Q: A tryptophan sits beside a tyrosine on a helix of the target, a DUF6455 domain-containing protein from Rhodobacterales. What does a nanobody need to cover such a site?

The target sequence: MKPLGDPNEHYWRVQRMAKAVGSDLAAAQTEGRLSDQDWADMVTRCRGCSVTCACSDWLDRAEMDGRTRDSAIPGCENKLVFPKL

The starting nanobody: QVQLQESGGGLVQAGGSLRLSCAASGSISSTDSYGWYRQAPGKEREFVATINDKGDTWYADSVKGRFTISRDNAKNTVYLQMNSLKPEDTAVYYCAVVVFRDDYGLTIRFYWGQGTQVTVSS

Predicted starting complex, target first:
Amino acid sequence: MKPLGDPNEHYWRVQRMAKAVGSDLAAAQTEGRLSDQDWADMVTRCRGCSVTCACSDWLDRAEMDGRTRDSAIPGCENKLVFPKL
Amino acid sequence: QVQLQESGGGLVQAGGSLRLSCAASGSISSTDSYGWYRQAPGKEREFVATINDKGDTWYADSVKGRFTISRDNAKNTVYLQMNSLKPEDTAVYYCAVVVFRDDYGLTIRFYWGQGTQVTVSS
């Protein structure tokens, strides 16, 4: 079993991805649609991700051009979570 | 257990500046992340800025270029320097700390401050 990545790094990566796809995690959390456990699950899924280099490049591009994406990078383990928030 | 104490809010004229501080105490690690959120009257709480343990920063589009988040790990304190303030920046500003524990699987704990009022008059 491979070691999981740094939870702080992946917490931030989840924040970056949410912004890139137009998902407001802060509102979801405040309104009770995203619990502390839901957050931990998202970070854990991201820590198991096999596409971190591609994800970082994708996020850098999204942040540079400022255009909201329709969905997360195809290999993102949280891809299906963001639309449901 | 983590306690957060915000300070630095107040009344300022448009175009002015304020610096918010949030001192964290208790069970805190240098690897914890800090963030600032805000909630204007009648609106949902929104993300403003976050800073991770490596000093990487992220900003909401509405404040990018005007606000700067920073941290002082020796004091367990996060700051938000707010420049070029606009009336739409009027809100209660909340500090947050995200605490990770990974001893027996990952858990995440969010701690919130009580908020500090920022009012920007035209």
């Amino acid at each position: 079993m491979k070691p999981l990545g740094d939870p702080n790094e992946h917490y931030w990566r989840v924040q970056r991805m949410a912004k890139a796809v137009g998902s407001d995690l802060a509102a979801a959390q405040t309104e009770g649609r995203l619990s502390d456990q839901d957050w931990a699950d998202m970070v854990t899924r991201c820590r198991g991700c096999s596409v971190t280099c591609a994800c970082s490049d994708w996020l850098d591009r999204a942040e540079m051009d400022g255009r909201t994406r329709d969905s997360a990078i195809p290999g993102c383990e949280n891809k299906l979570v963001f639309p449901k928030l | 257990q983590v306690q957060l104490q915000e300070s630095g809010g107040g009344l300022v004229q448009a175009g002015g500046s304020l610096r918010l501080s949030c001192a964290a105490s208790g069970s805190i690690s240098s690897t914890d992340s800090y963030g600032w959120y805000r909630q204007a009257p009648g609106k949902e709480r929104e993300f403003v800025a976050t800073i991770n343990d490596k000093g990487d920063t992220w900003y909401a589009d509405s404040v990018k270029g005007r606000f700067t988040i920073s941290r002082d790990n020796a004091k367990n304190t996060v700051y938000l320097q707010m420049n070029s303030l606009k009336p739409e920046d009027t809100a209660v500003y909340y500090c947050a700390v995200v605490v990770f524990r990974d001893d027996y699987g990952l858990t995440i704990r969010f701690y919130w401050g009580q908020g500090t009022q920022v009012t920007v008059s035209s």

A: Each trial compares a variant with the incumbent, the best design so far. All structures and binding effects here come from computation rather than measurement. Mutations are always in the binder, and numbering runs sequentially along each chain, without an antibody scheme.

Q: The binder's Trp58, in CDR2, rests against the target's Trp12, Arg16 and Lys19. What should I expect from changing tryptophan 58 to methionine?

A: Expect stronger binding, probably. Met58 keeps those partners and adds the target's Gln15. The binder's Asn52 and Asp56 also settle against target Trp12, though its Ser33 loses a hydrogen bond to target Asn8. A slimmer, flexible side chain may let the loop fit more closely around the target's tryptophan. This variant becomes the incumbent.

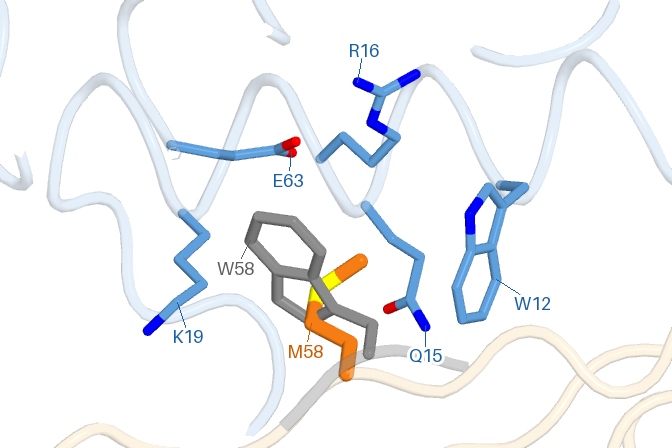
Tryptophan 58 to methionine, with the old side chain gray, the new one orange, and target residues including Trp12, Gln15, Arg16 and Lys19 blue. The close-ups each come from a single predicted structure, whose polar contacts are dashed; some don't hold up in repeat predictions, and the text doesn't count them.

Q: In CDR3, Val98 touches the target's Tyr11, Leu106 its Pro7 and Val43, and Phe110 its Tyr11, Gln29, Asp36 and Trp39. Is changing valine 98 to phenylalanine, leucine 106 to asparagine and phenylalanine 110 to asparagine an upgrade?

A: No, it's a large predicted downgrade, with no reliable bound structure. The asparagines probably give up hydrophobic packing, and Phe98 may crowd the target's tyrosine, but the effects can't be separated.

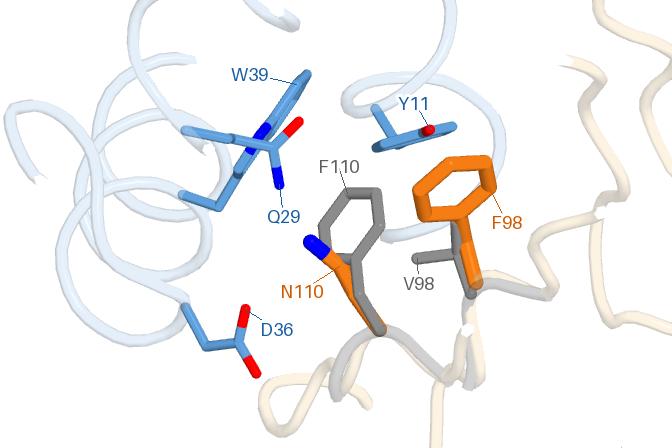
Phenylalanine 110 to asparagine and valine 98 to phenylalanine, overlaid on the incumbent's pose beside target Tyr11, Gln29, Asp36 and Trp39.

Q: Thr31, in CDR1, grazes the target's Asn8. Does the binder hold on more tightly with threonine 31 to valine, plus leucine 106 to glycine and phenylalanine 110 to leucine at those same CDR3 contacts?

A: Seemingly not; its predicted grip loosens greatly, and its placement becomes uncertain. Glycine removes a side chain and makes the loop floppier, while leucine lacks a flat ring. Either could undermine CDR3, though Val31 may contribute too.

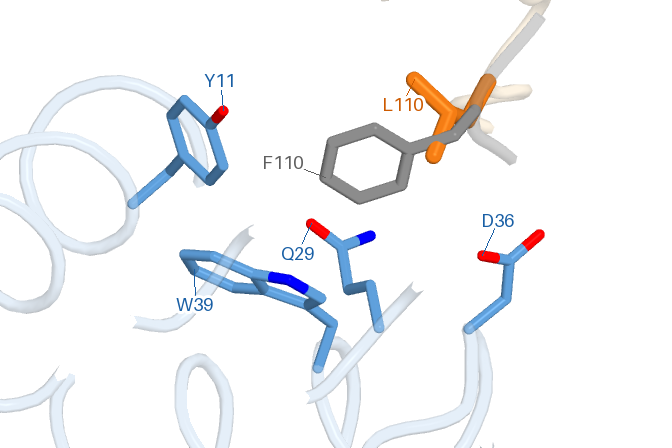
Phenylalanine 110 to leucine, overlaid on the incumbent's pose beside target Tyr11, Gln29, Asp36 and Trp39.

Q: Thr31, Thr57 in CDR2 and Thr107 in CDR3 only brush the target's Asn8, Trp12 and Ala40, respectively. With threonine 31 to isoleucine, threonine 57 to asparagine and threonine 107 to valine, would the binder hold more firmly?

A: No, far less firmly, according to the prediction, which finds no convincing way to seat it. Such faint contacts don't explain so large a loss.

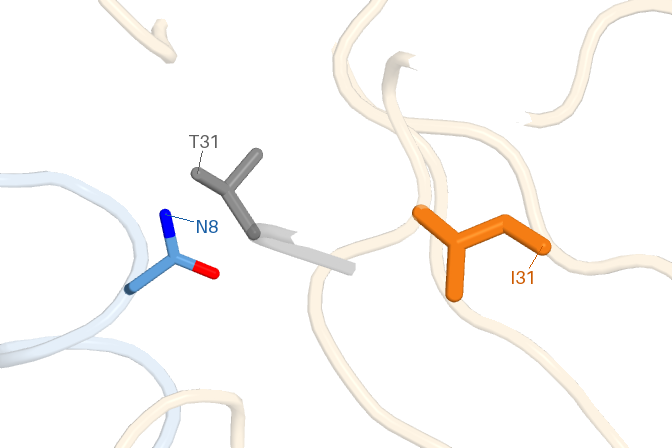
Threonine 31 to isoleucine, overlaid on the incumbent's pose near target Asn8.

Q: Asp53, in CDR2, lies against the target's Asn8 and near its similarly charged Asp6. What should I expect from aspartate 53 to threonine?

A: Expect roughly unchanged binding. Thr53 removes the like-charge pairing but hardly reaches target Asn8, so reduced repulsion may offset reduced contact. Asp53 stays.

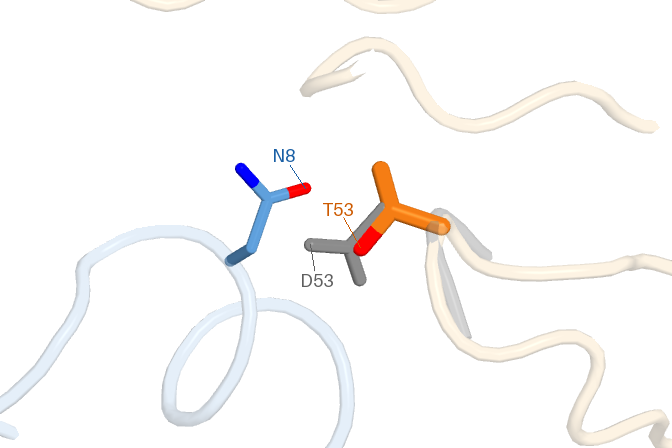
Aspartate 53 to threonine, beside target Asn8.

Q: Ile108, in CDR3, nestles against the target's Trp39, Ala40 and Val43. Is isoleucine 108 to valine an upgrade?

A: No, it's predicted to be a sideways move. Val108 still meets target Trp39 and Ala40 but falls short of Val43. The patch apparently accepts a slightly smaller hydrophobic residue. The incumbent keeps Ile108.

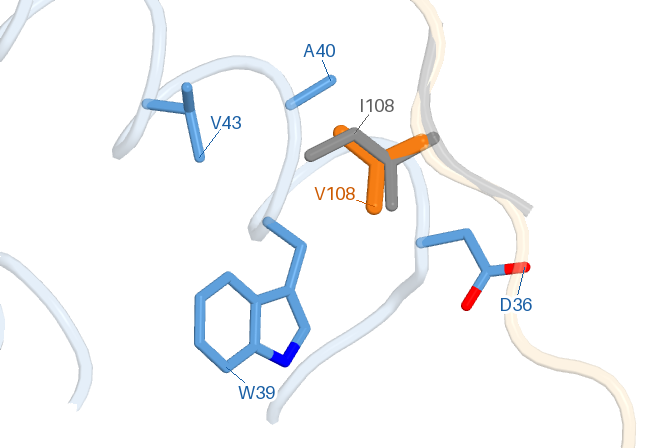
Isoleucine 108 to valine, with target Asp36, Trp39, Ala40 and Val43.

Q: Back at Thr31, with its glancing contact on the target's Asn8, does threonine 31 to aspartate alone tighten the hold?

A: Seemingly not; the modelled grip stays similar. Asp31 touches that asparagine just as lightly, and its charge probably remains in water. The mutation isn't kept.

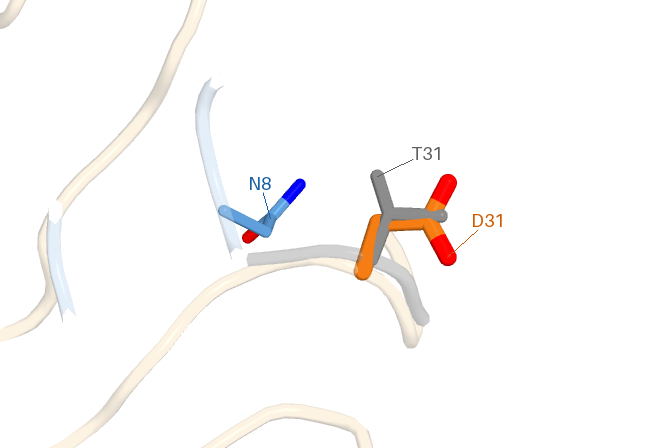
Threonine 31 to aspartate, beside target Asn8.

Q: Phe100, in CDR3, covers the target's Pro7, Asn8 and Tyr11. With phenylalanine 100 to leucine, would the binder hold more firmly?

A: Yes, more firmly in the prediction, and Leu100 joins Met58 in the incumbent. It touches the same residues, so a smaller aliphatic side chain may simply fit them better. The gain comes although the binder's Asp53 and Leu106 lose contact with target Asn8 and Pro7, respectively, and its Tyr59 loses a backbone hydrogen bond with target Lys19.

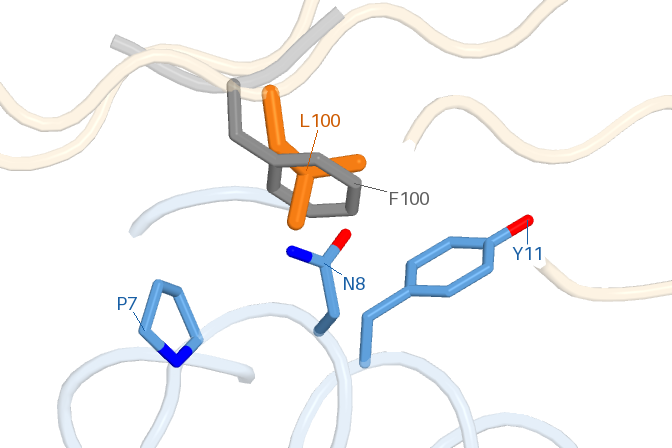
Phenylalanine 100 to leucine, with target Pro7, Asn8 and Tyr11.

Q: In this incumbent, CDR3's Arg109 scarcely reaches the target's Asp36. What should I expect from arginine 109 to histidine?

A: Expect about the same binding. His109 is equally marginal, which suggests the arginine's charge contributes little in this design. Arg109 remains.

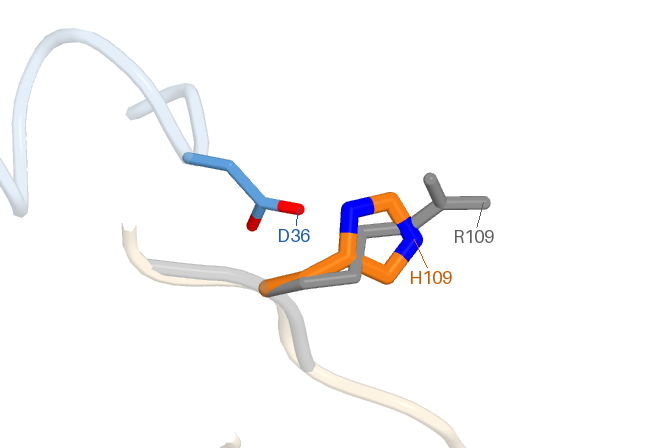
Arginine 109 to histidine, near target Asp36.

Q: Ile108 still sits on the target's Trp39, Ala40 and Val43. Is isoleucine 108 to lysine an upgrade?

A: No, it's a steep computed downgrade, leaving no trustworthy complex. Here a single mutation is responsible. Burying lysine's charge against a hydrophobic patch means stripping away its water, a likely cost that valine avoids.

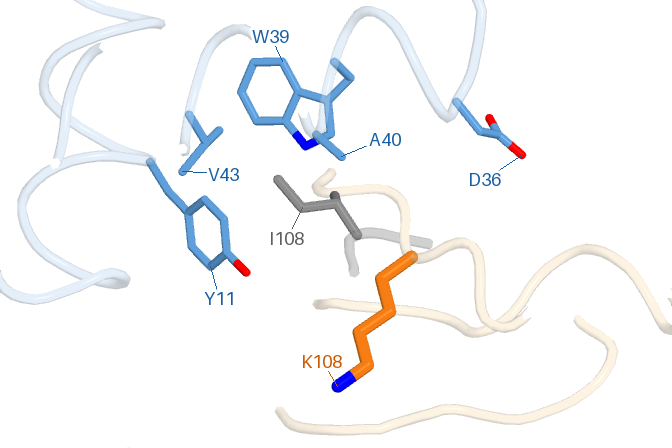
Isoleucine 108 to lysine, overlaid on the incumbent's pose near target residues including Trp39, Ala40 and Val43.

Q: Ser33 in CDR1 skims the target's Tyr11, Asp56 in CDR2 leans on its Trp12, and Leu100 covers its Pro7, Asn8 and Tyr11. Does combining serine 33 to proline, aspartate 56 to asparagine and leucine 100 to isoleucine tighten the hold?

A: Seemingly yes; predicted binding improves, and all three carry forward. Pro33 now presses against target Tyr11, Asn56 and Ile100 keep their predecessors' partners, and the binder's Thr31 gains a backbone hydrogen bond with target Asn8. Proline may stiffen the loop while offering the tyrosine a nonpolar surface, and a neutral amide may suit the tryptophan better than a charge. No mutation can be credited individually.

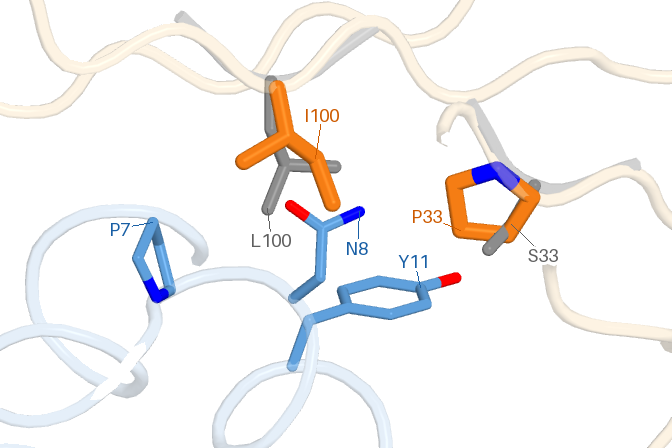
Leucine 100 to isoleucine and serine 33 to proline, with target Pro7, Asn8 and Tyr11.

Q: Besides that Thr31 bond, CDR3's Asp102 forms a salt bridge with the target's Arg47, while Phe110 meets target Gln29 and Trp39 and has a backbone hydrogen bond with Asp36. Would threonine 31 to histidine, aspartate 102 to isoleucine and phenylalanine 110 to tyrosine give a firmer hold?

A: No, the predicted hold is far weaker. His31 only grazes target Asn8, and Ile102 trades the salt bridge for contact with target Pro7. Tyr110 keeps the ring's packing and adds contact and a hydrogen bond with target Tyr11, but loses the backbone bond. The lost polar links plausibly outweigh the additions, though each mutation's share is unknown.

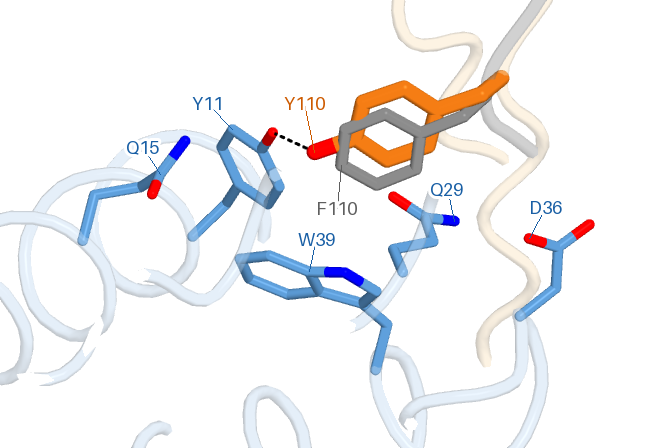
Phenylalanine 110 to tyrosine, with target Tyr11, Gln15, Gln29, Asp36 and Trp39.

Q: Asn52, in CDR2, rests on the target's Trp12. What should I expect from asparagine 52 to phenylalanine?

A: Expect little change in binding. Phe52 spreads across target Tyr11, Trp12 and Gln15, but the binder loses Thr31's backbone bond, Thr50's contact with target Trp12 and Glu44's salt bridge with target Arg33. Like charges also draw closer. Gains and losses may cancel, and Asn52 stays.

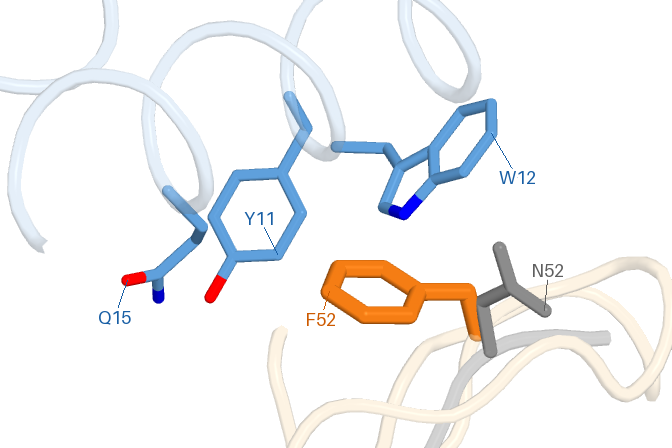
Asparagine 52 to phenylalanine, with target Tyr11, Trp12 and Gln15.

Q: Met58 spans the target's Trp12, Gln15, Arg16 and Lys19. Is methionine 58 to leucine an upgrade?

A: No, the prediction is a sideways move, so Met58 remains. Leu58 misses target Lys19 but keeps the rest, and the binder's Phe47 gains a backbone hydrogen bond with target Asp24. A medium-sized hydrophobic side chain seems sufficient, with or without sulfur.

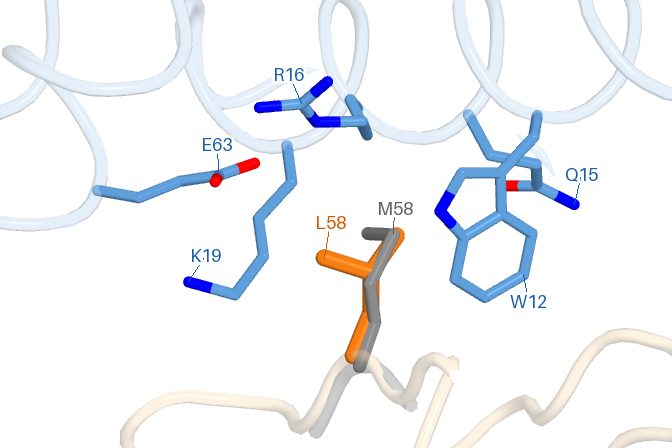
Methionine 58 to leucine, with target residues including Trp12, Gln15, Arg16 and Lys19.

Q: Val98 touches the target's Tyr11. Does the valine 98 to isoleucine variant hold on more tightly?

A: Seemingly not; its computed grip is much the same. Ile98 meets the same tyrosine and finds no new partner, so the extra carbon apparently adds little. Val98 is retained.

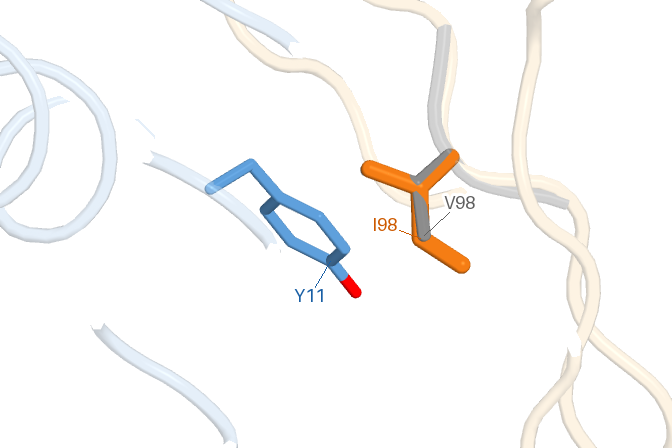
Valine 98 to isoleucine, beside target Tyr11.

Q: Pro33 lies on the target's Tyr11, Asn52 on its Trp12, and Asp102 pairs with its Arg47. With proline 33 to isoleucine, asparagine 52 to tryptophan and aspartate 102 to glutamate, would the binder hold more firmly?

A: No, less firmly as modelled, and the incumbent stands. Ile33 and Glu102 preserve the old contacts, while Trp52 reaches target Asn8, Glu9 and Trp12. Despite some gains nearby, the framework's Glu44 loses its bridge to target Arg33 and approaches target Asp24, and its Arg45 loses a backbone hydrogen bond with target Ala27. The added bulk may tilt the binder, though no one mutation can be blamed.

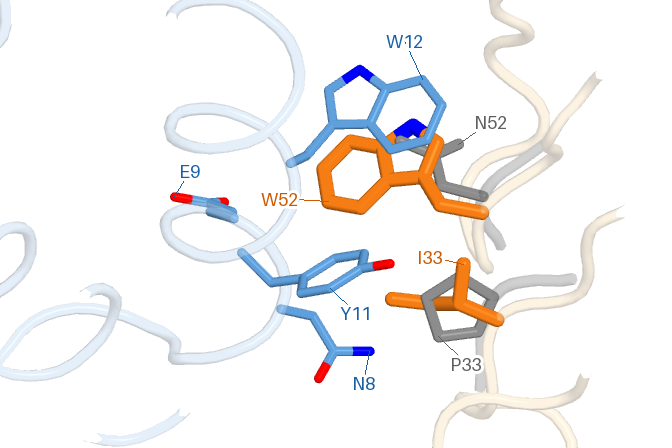
Asparagine 52 to tryptophan and proline 33 to isoleucine, with target Asn8, Glu9, Tyr11 and Trp12.

Q: Tyr59, in CDR2, makes only slight contact with the target's Lys19. What should I expect from tyrosine 59 to histidine?

A: Expect essentially unchanged binding. His59 makes equally little contact, suggesting a peripheral side chain. Tyr59 stays.

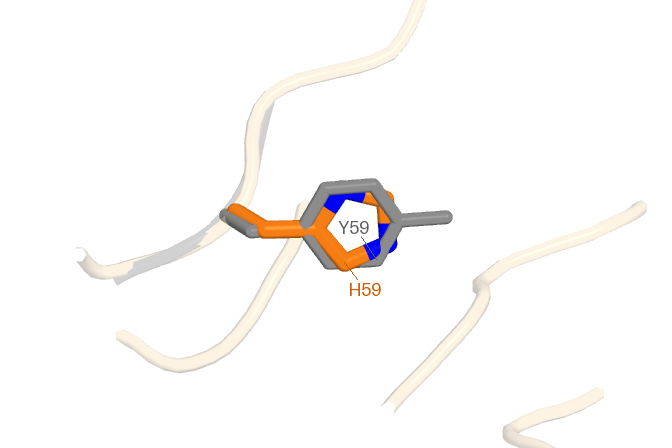
Tyrosine 59 to histidine, with no target residue close enough to be drawn.

Q: Which design ranks best overall?

A: The one carrying Pro33, Asn56, Met58 and Ile100. Its predicted binding is far better than the starting design's, with moderate confidence in the modelled interface.

Its sequence: QVQLQESGGGLVQAGGSLRLSCAASGSISSTDPYGWYRQAPGKEREFVATINDKGNTMYADSVKGRFTISRDNAKNTVYLQMNSLKPEDTAVYYCAVVVIRDDYGLTIRFYWGQGTQVTVSS

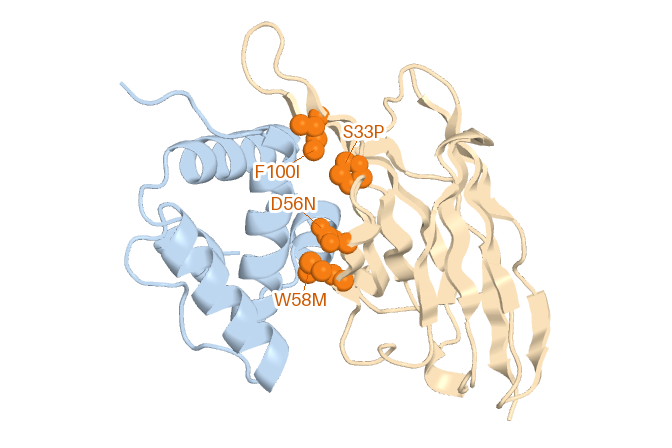
The whole final complex, with the target pale blue, the binder pale orange and side chains that differ from the start as orange spheres.

Q: So what does this target want from a binder?

A: The predictions favor moderately sized hydrophobic side chains along the helix bearing target Tyr11 and Trp12. That means methionine or leucine at binder position 58, valine or isoleucine at 98, and leucine or isoleucine at 100. Pro33 and Asn56 are favored as a package with Ile100. Large rings do worse at 58 and 100 and bring no gain at 52.

Around target Trp39, Ala40 and Val43, they favor isoleucine or valine at binder position 108 and strongly disfavor lysine. The binder's Leu106 and Phe110 look worth preserving, although that evidence comes only from combined mutations.

The best model also pairs the binder's acidic Asp102, Asp61 and Glu44 with target Arg47, Lys19 and Arg33, respectively. Single mutations at binder positions 31, 53, 59 and 109 change little, but light contact doesn't guarantee that several positions can change together safely. Above all, the predictions favor keeping CDR3's hydrophobic face free of charge and avoiding bulk that gains local contact at the expense of the wider fit.